# Substitutions in a nanobody modelled against Si:ch211-284e13.9

The starting design is a 126-residue nanobody that meets its target mainly through CDR3, the third binding loop. The target is Si:ch211-284e13.9 from Polypteridae, possibly a single domain of it. Every structure and outcome here is computed, and nothing has been measured.

Target sequence: MNESNIQKQCPNCRFPISRGTGQSLRTSCAICSTLYRSVFFFCWDCQRKWKSSFANNDNCGNKKCAIRAALLSMAVIEEPSSSVRGCPYFRACPFCYALVTHTNKGCKMISCGQCNKYFCYKCLSKGYCKSCSIVDNTSSLQALDLL

Starting nanobody: EVQLQASGGGLVQAGGSLRLSCAASGRTFGIYAMAWFRQAPGKEREFVTAINTRLGKTSYTDSVKGRFTISRDNAKNTVYLEMNSLKPEDTAVYYCATDRFRYLYDLDDEDDYDYWGQGTQVTVSS

In silico complex, binder last:
């Protein structure tokens, strides 16, 4: 399946942190913790500060944690036969911002299961797209106020 | 450690003005977000305004927009709250707060601020 260790940067100081899969979401940054003389927690998935009143290791207290985590993911579609190979694994519909994925079958134009509107999975263009480049999820994060 | 000192409170008549200051001292490196919260007697503490100079963002609760202005003097590690057209419902203890996470996006969430001052009393008489 996936590698046993995944590396991400601390969202505050950018120091790389490696950890195995299946660990809880609550993550400390050793660099920030030492610098501030206080344990500095962040959410591994959504990359935001762990809310101070949330002691549970699997609930960071941030609203929209799951959608931000999905849109931040560096996972890409790797299936060689896919028309959307290299695109982010998750997209937000450019009309209603529901999370969508591609089945790896069919063309780059897909319909959103929530609002039934068509968009290009590669460039997020609303409606028909002749030729395009793969875009990242930055515009989706910005539109959702999740940057 | 970071210590916050809020000052500038007092008694003022309705329609008047006050300027609050919050000075950070001690280990002040890496502080970009500073906020004001307030608590009236018998009520929960509520967000008033915040500034995050790393993100170039300010935020105000609706009831103070157009009347209150937050600003920051980075050289003095001090944030100011200019309060104009004061109303009796602005009566509260005003607390300043900060955090070391430079990318606070939810400026109005008190759970994001780990460092708090002792507060300064503002009383607005009718």
């Amino acid at each position: 399946m996936n590698e046993s260790n995944i590396q991400k940067q601390c969202p505050n100081c950018r120091f790389p942190i490696s950890r195995g899969t299946g660990q809880s979401l609550r993550t400390s940054c050793a660099i920030c913790s030492t610098l501030y003389r206080s344990v500095f927690f962040f959410c591994w998935d959504c990359q935001r500060k762990w809310k101070s009143s949330f002691a549970n290791n699997d609930n960071c207290g941030n609203k929209k944690c799951a959608i931000r985590a999905a849109l931040l993911s560096m996972a890409v579609i790797e299936e060689p036969s896919s028309s959307v190979r290299g695109c982010p694994y998750f997209r937000a519909c450019p009309f209603c911002y529901a999370l969508v994925t591609h089945t790896n079958k069919g063309c780059k134009m897909i319909s959103c299961g929530q609002c039934n509107k068509y968009f290009c999975y590669k460039c997020l263009s609303k409606g028909y797209c002749k030729s395009c480049s793969i875009v990242d999820n930055t515009s989706s994060l910005q539109a959702l106020d999740l940057l | 450690e970071v210590q916050l000192q809020a000052s500038g409170g007092g008694l003022v008549q309705a329609g008047g003005s006050l300027r609050l200051s919050c000075a950070a001292s001690g280990r002040t490196f890496g502080i970009y977000a500073m906020a004001w919260f307030r608590q009236a007697p018998g009520k929960e503490r509520e967000f008033v305004t915040a500034i995050n100079t790393r993100l170039g963002k300010t935020s105000y609760t609706d009831s103070v927009k157009g009347r209150f202005t937050i600003s920051r003097d980075n050289a003095k590690n001090t944030v100011y709250l200019e309060m104009n057209s004061l109303k009796p419902e602005d009566t509260a203890v005003y607390y300043c707060a900060t955090d070391r996470f430079r990318y606070l996006y939810d400026l109005d969430d008190e759970d994001d601020y780990d460092y708090w001052g002792q507060g300064t009393q503002v009383t607005v008489s009718s």

Residues are numbered sequentially along each chain, with no antibody numbering scheme.

In CDR3, Phe101 lies against the target's Pro11, Asn12, Phe40, Arg48 and Lys49. Its neighbour Arg100 rests on target Tyr36, Arg102 hydrogen-bonds to target Asn12, and Tyr105 reaches target Arg48 and Leu147. The binder's Asp99 and Asp114 form salt bridges with target Lys49, while Asp106, Asp109 and Asp112 do so with target Lys51. From CDR1, Phe29 covers the target's helical Leu35 and Tyr36.

## Phenylalanine in place of Leu104

With phenylalanine in place of the binder's Leu104, computed binding is essentially unchanged. Neither side chain holds a steady contact with the target, so the larger ring appears to add no useful packing. The starting design remains the best design so far.

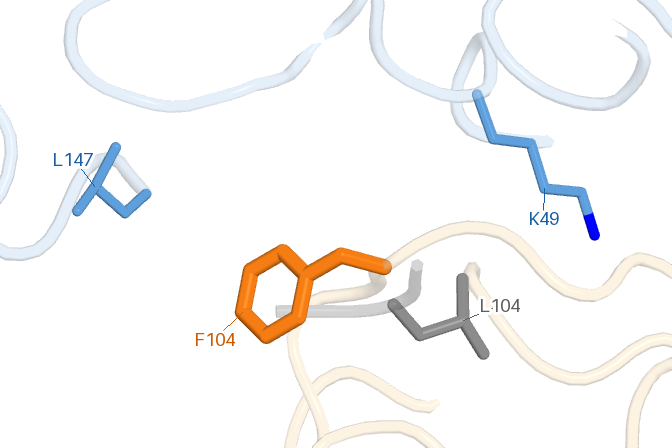
Phenylalanine in place of Leu104 near target Lys49 and Leu147, with the old side chain gray, the new one orange and target residues blue. Each close-up shows one of several predicted models, with close polar atoms joined by dashes; the description keeps to bonds found in a majority of the models.

## Glutamate in place of Tyr103

Glutamate in place of the binder's Tyr103 comes out about level in the prediction. The tyrosine only grazes target Pro11, Asn12 and Arg14, and the glutamate grazes just Pro11. Binder Tyr105 gains a hydrogen bond to target Asp145, to no evident benefit. The substitution is not kept.

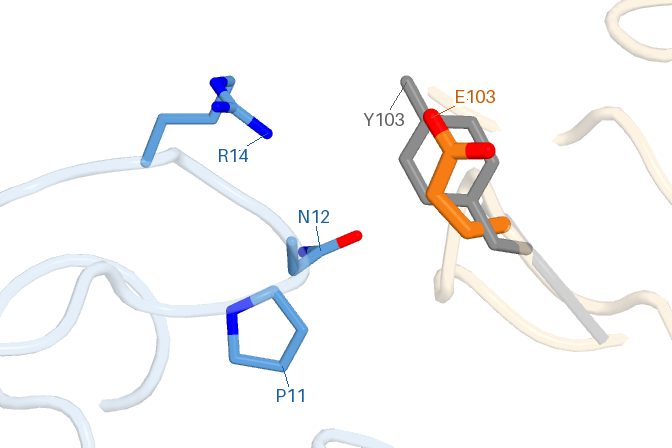
Glutamate in place of Tyr103, with target Pro11, Asn12 and Arg14.

## Threonine in place of Asp112

Computed binding goes up with threonine in place of the binder's Asp112. The aspartate lies against target Lys51 in a salt bridge, whereas the threonine uses its backbone to hydrogen-bond to target Lys49. Elsewhere, binder Lys57 in CDR2 gains a hydrogen bond to the backbone of target Leu147, and binder Tyr105 gains one to target Arg68.

Other acidic residues already serve Lys51, so this charge may be dispensable, and removing it may let the loop settle more favorably. This mutant becomes the best design so far.

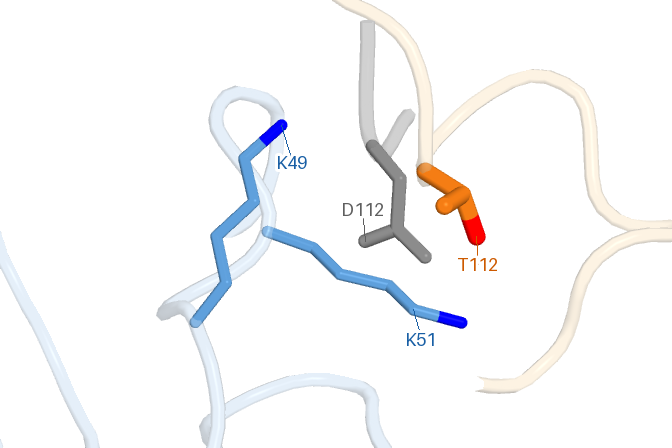
Threonine in place of Asp112, with target Lys49 and Lys51.

## Tryptophan in place of Tyr105

Tryptophan in place of the binder's Tyr105 comes out behind in the prediction. The tyrosine sits against target Arg48, Arg68, Leu146 and Leu147 and hydrogen-bonds to Arg68. Tryptophan gives up the Leu146 contact and hydrogen-bonds to the Leu147 backbone instead of Arg68. Its double ring may be too bulky to fit as closely. Tyrosine stays.

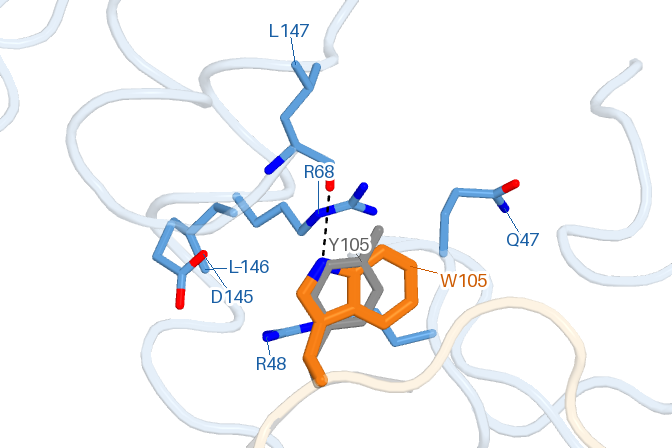
Tryptophan in place of Tyr105, with target Gln47, Arg48, Arg68, Asp145, Leu146 and Leu147.

## Asparagine, tyrosine and proline in place of Arg100, Arg102 and Tyr113

This mutant puts asparagine in place of the binder's Arg100, tyrosine in place of Arg102 and proline in place of Tyr113, and computed binding drops sharply. No reliable placement on the target emerges.

In the best design so far, Arg100 lies on target Tyr36 and hydrogen-bonds to its backbone, Arg102 hydrogen-bonds to target Asn12, and Tyr113 brushes target Lys49. Losing the arginines' reach or constraining the backbone with proline could each be costly, but the effects cannot be separated. None is kept.

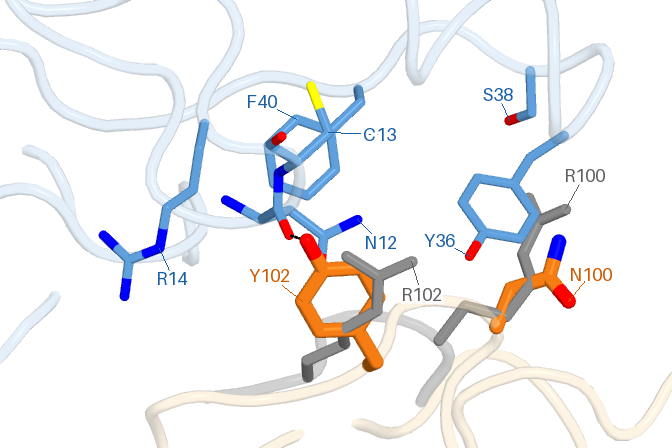
Tyrosine in place of Arg102 and asparagine in place of Arg100, with target Asn12, Cys13, Arg14, Tyr36, Ser38 and Phe40.

## Asparagine, tyrosine and glutamate in place of Phe101, Leu104 and Asp109

With asparagine in place of the binder's Phe101, tyrosine in place of Leu104 and glutamate in place of Asp109, the mutant falls far behind in the prediction. Its position on the target is uncertain.

Phe101 normally nestles among target Pro11, Asn12, Phe40, Phe42, Arg48 and Lys49, a largely nonpolar setting that a small amide would fill poorly. That is a plausible cause, but Leu104, which skims target Lys49, and Asp109, which pairs with target Lys51, change too. All are discarded.

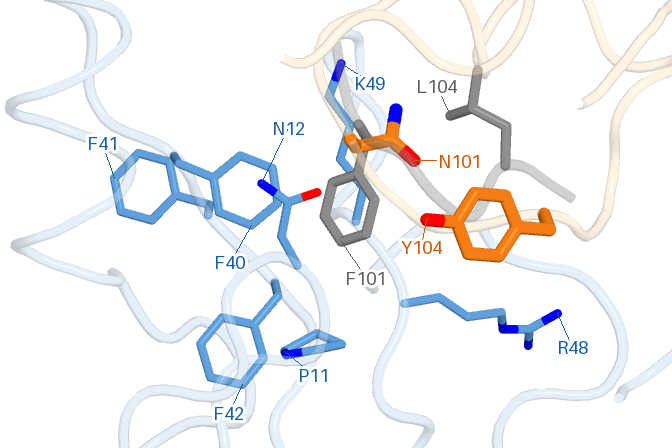
Asparagine in place of Phe101 and tyrosine in place of Leu104, with target Pro11, Asn12, Phe40, Phe41, Phe42, Arg48 and Lys49.

## Leucine in place of Tyr103

Leucine in place of the binder's Tyr103 sends computed binding far down. Tyrosine's faint contact with target Pro11 and Asn12 disappears, and binder Lys57 loses its salt bridge to target Asp145 and its hydrogen bond to the Leu147 backbone. Since glutamate is tolerated at 103, the local contacts do not explain so large a drop. Leucine is dropped.

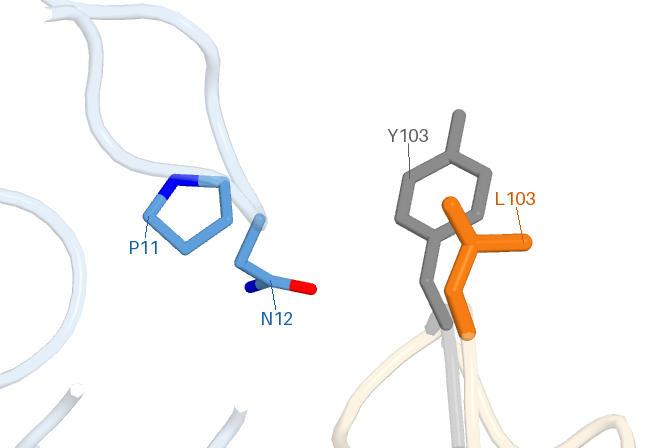
Leucine in place of Tyr103, with target Pro11 and Asn12.

## Leucine, arginine and glutamine in place of Arg27, Leu104 and Tyr105

Combining leucine in place of the binder's Arg27, arginine in place of Leu104 and glutamine in place of Tyr105 leaves the mutant far behind in the prediction. The model finds no dependable binding arrangement.

The substitutions remove Arg27, which hydrogen-bonds to the backbone of target Leu35, and the ring that lies against target Leu146 and Leu147. They also put a positive charge near target Lys49, where repulsion is possible. No single one can be blamed, and none is retained.

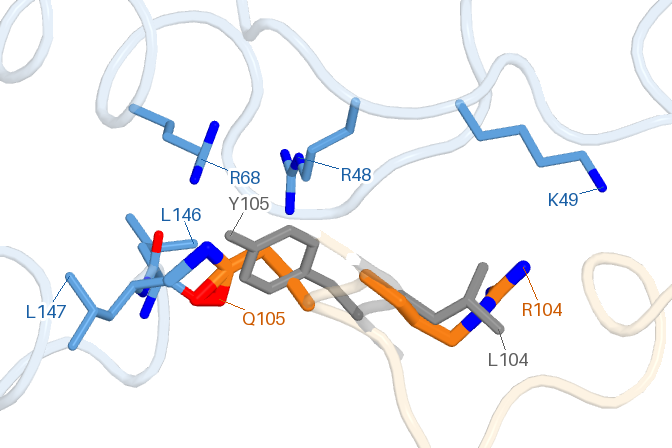
Glutamine in place of Tyr105 and arginine in place of Leu104, with target Arg48, Lys49, Arg68, Leu146 and Leu147.

## Leucine and tryptophans in place of Arg100, Asp109 and Tyr113

Computed binding falls steeply with leucine in place of the binder's Arg100 and tryptophan in place of both Asp109 and Tyr113. The complex cannot be modelled with confidence. Leucine cannot make arginine's side-chain hydrogen bonds near target Tyr36, and tryptophan cannot replace Asp109's salt bridge to target Lys51, so either loss could contribute. The mutant is set aside.

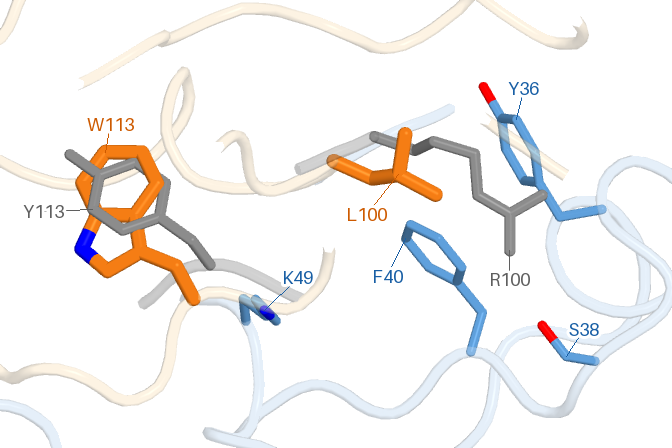
Leucine in place of Arg100 and tryptophan in place of Tyr113, laid onto the earlier design's pose, with target Tyr36, Ser38, Phe40 and Lys49.

## Tryptophan in place of Tyr113

On its own, tryptophan in place of the binder's Tyr113 leaves computed binding about where it is. The light touch on target Lys49 goes, as do binder Lys57's links to target Asp145 and Leu147 and binder Phe101's contact with target Arg48.

This suggests that the preceding mutant suffers from its other substitutions or from the combination. It also shows that losing the Lys57 contacts need not be costly in the prediction. Tyr113 is retained.

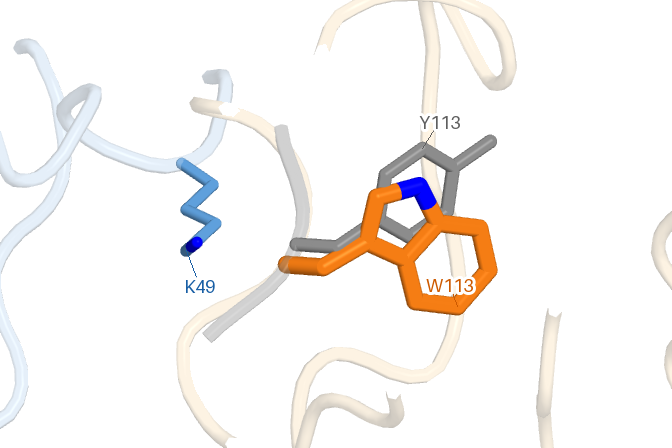
Tryptophan in place of Tyr113, with target Lys49.

## Glutamine in place of Asp114

Glutamine in place of the binder's Asp114 comes out far behind in the prediction. Aspartate forms a salt bridge with target Lys49 and a hydrogen bond with target Ser52, while the longer, neutral glutamine merely brushes Lys49. A new hydrogen bond from binder Thr112 to target Lys51 does not compensate. Unlike the charge at 112, this one appears important, and Asp114 stays.

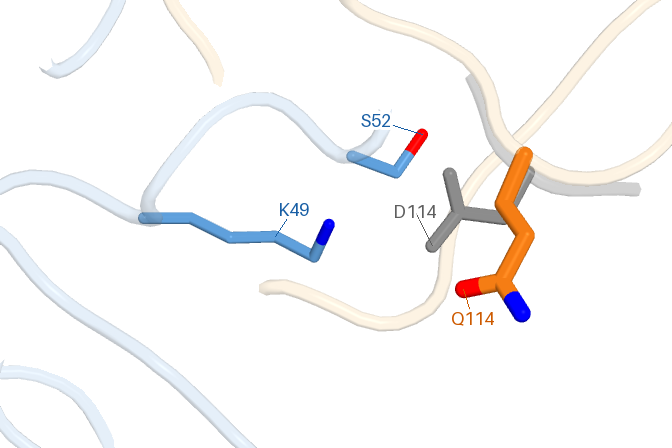
Glutamine in place of Asp114, with target Lys49 and Ser52.

## Phenylalanine in place of Tyr103

Computed binding holds steady with phenylalanine in place of the binder's Tyr103. Both rings skim target Pro11 and Asn12, and phenylalanine also grazes Arg14. The hydroxyl seems to contribute little, and the best design so far is unchanged.

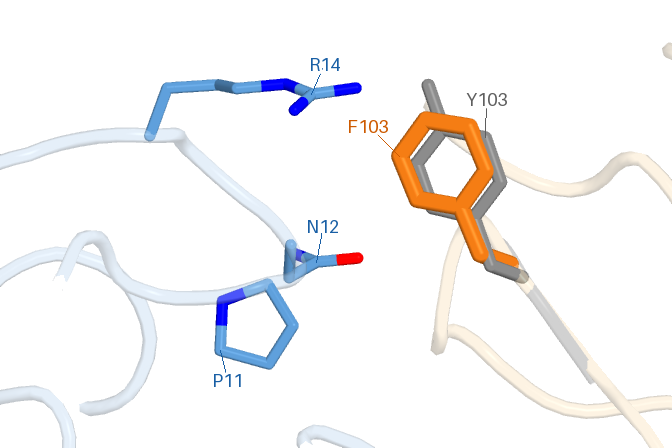
Phenylalanine in place of Tyr103, with target Pro11, Asn12 and Arg14.

## Tyrosine, proline and glutamate in place of Phe101, Tyr105 and Asp106

Tyrosine in place of the binder's Phe101, proline in place of Tyr105 and glutamate in place of Asp106 together lower computed binding greatly. No trustworthy pose results.

A hydroxyl might crowd the site around target Phe40 and Phe42, and proline might distort the loop while giving up the packing on target Leu146 and Leu147. Glutamate preserves the charge with which Asp106 engages target Lys51. Their separate effects are unresolved here, and the mutant is not kept.

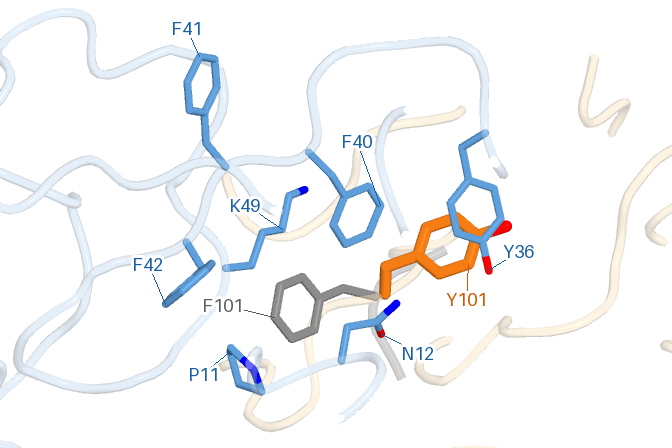
Tyrosine in place of Phe101, laid onto the earlier design's pose, with target Pro11, Asn12, Tyr36, Phe40, Phe41, Phe42 and Lys49.

## Glutamine in place of Tyr105

Glutamine alone in place of the binder's Tyr105 finishes roughly even in the prediction. It loses target Arg68 but still lies against Arg48, Leu146 and Leu147. Binder Asp106 gains a salt bridge to target Arg48, and binder Thr112 a hydrogen bond to target Lys51.

Neither the ring nor the Arg68 bond appears essential. Glutamine keeps the Leu146 contact that tryptophan loses, so fit may matter more. Tyrosine remains in the best design so far.

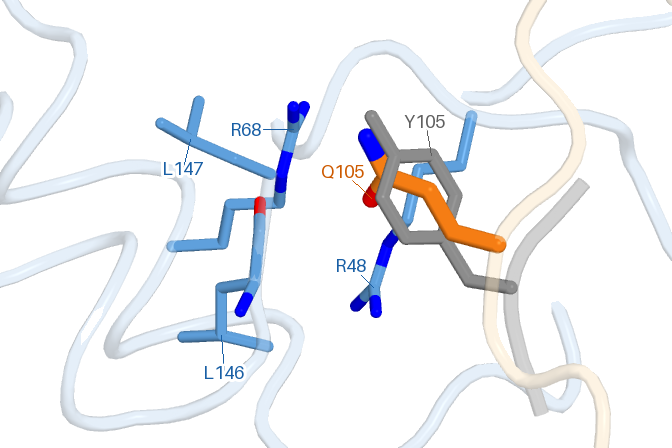
Glutamine in place of Tyr105, with target Arg48, Arg68, Leu146 and Leu147.

## Tyrosine, aspartate and proline in place of Arg27, Tyr103 and Glu110

With tyrosine in place of the binder's Arg27, aspartate in place of Tyr103 and proline in place of Glu110, the mutant comes out ahead in the prediction. Arg27 hydrogen-bonds to the backbone of target Leu35 but sits near the like-charged target Arg37, while Tyr27 has no lasting contact. Asp103 only grazes target Pro11, position 110 makes no steady contact before or after, and binder Thr28 now rests on target Tyr36.

Relief of repulsion or a stiffer CDR3 could help, although no substitution can be credited individually. All three carry forward into the best design so far.

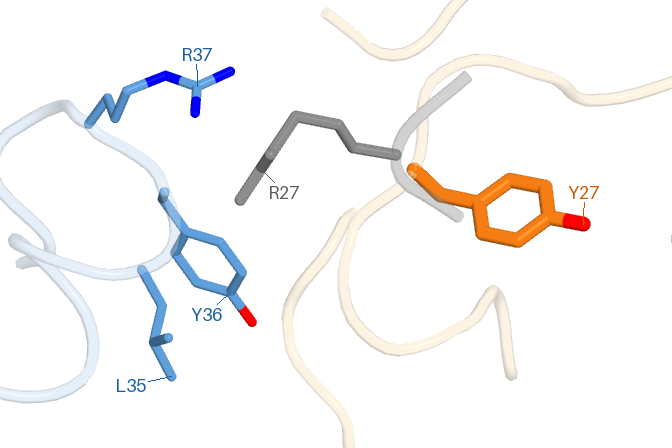
Tyrosine in place of Arg27, with target Leu35, Tyr36 and Arg37.

## Glutamate in place of Asp106

Glutamate in place of the binder's Asp106, this time alone, raises computed binding. Like aspartate, it pairs with target Lys51, lies against Lys63 and hydrogen-bonds to the Lys63 backbone. It adds a salt bridge to target Arg48 and packing on Asn62. The extra methylene probably lets one carboxylate reach both positive residues. This mutant is now the best design so far.

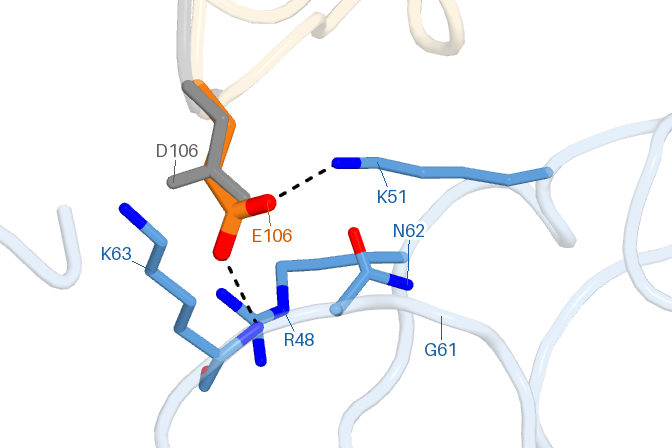
Glutamate in place of Asp106, with target Arg48, Lys51, Gly61, Asn62 and Lys63.

## Arginine in place of Thr28

Arginine in place of the binder's Thr28 makes little difference to computed binding. By now threonine only brushes target Leu35 and Tyr36, and arginine brushes just Leu35. The position seems peripheral, and threonine stays.

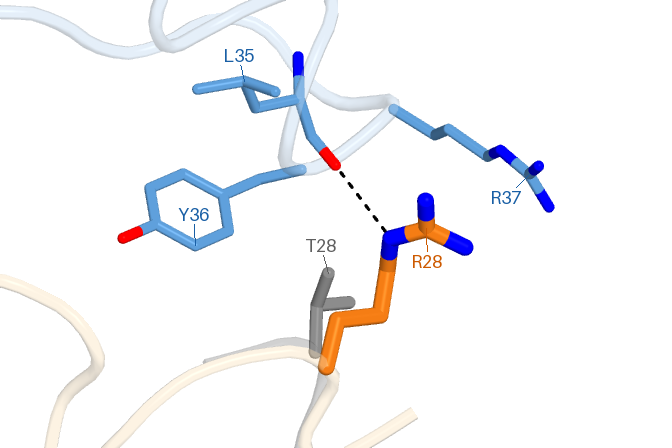
Arginine in place of Thr28, with target Leu35, Tyr36 and Arg37.

## The final design and what the target wants

The best design overall carries Tyr27, Asp103, Glu106, Pro110 and Thr112. It comes out far ahead of the start in the prediction, with a confidently modelled interface.

Final nanobody: EVQLQASGGGLVQAGGSLRLSCAASGYTFGIYAMAWFRQAPGKEREFVTAINTRLGKTSYTDSVKGRFTISRDNAKNTVYLEMNSLKPEDTAVYYCATDRFRDLYELDDPDTYDYWGQGTQVTVSS

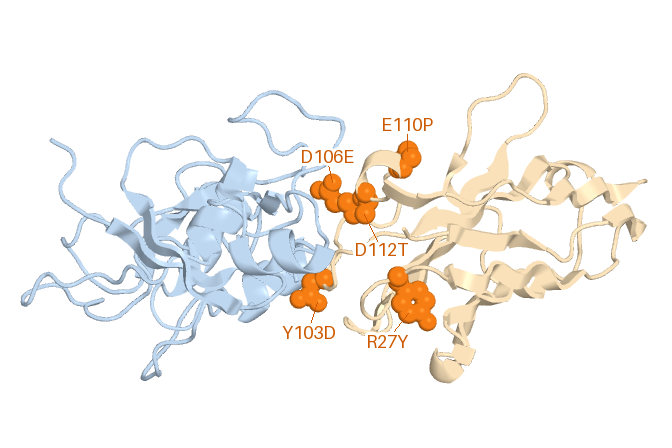
The whole final complex, with the target pale blue, the binder pale orange and side chains that differ from the start as orange spheres.

The predictions favor well-placed acidic side chains facing the target's positive loop residues. The clearest cases are binder Asp114, against target Lys49 and Ser52, and the longer Glu106, spanning target Arg48 and Lys51. Binder Asp99, Asp109 and Asp111 support this patch, while neutral threonine is preferred to aspartate at 112.

The modelled interface also rests on binder Phe101 against target Pro11, Phe40 and Phe42, on Phe29 and Arg100 against target Tyr36, and on Arg102's backbone bond to target Asn12. Every mutant that alters positions 100 to 102 fares very poorly, though always with other substitutions present, so keeping them is the cautious choice. At 105, tyrosine or glutamine suits the surface formed by target Arg48, Leu146 and Leu147.

The predictions argue against glutamine at 114, tryptophan at 105 and, for unclear reasons, leucine at 103. They show no gain from the larger side chains tried singly at the binder's peripheral positions 28, 104 and 113.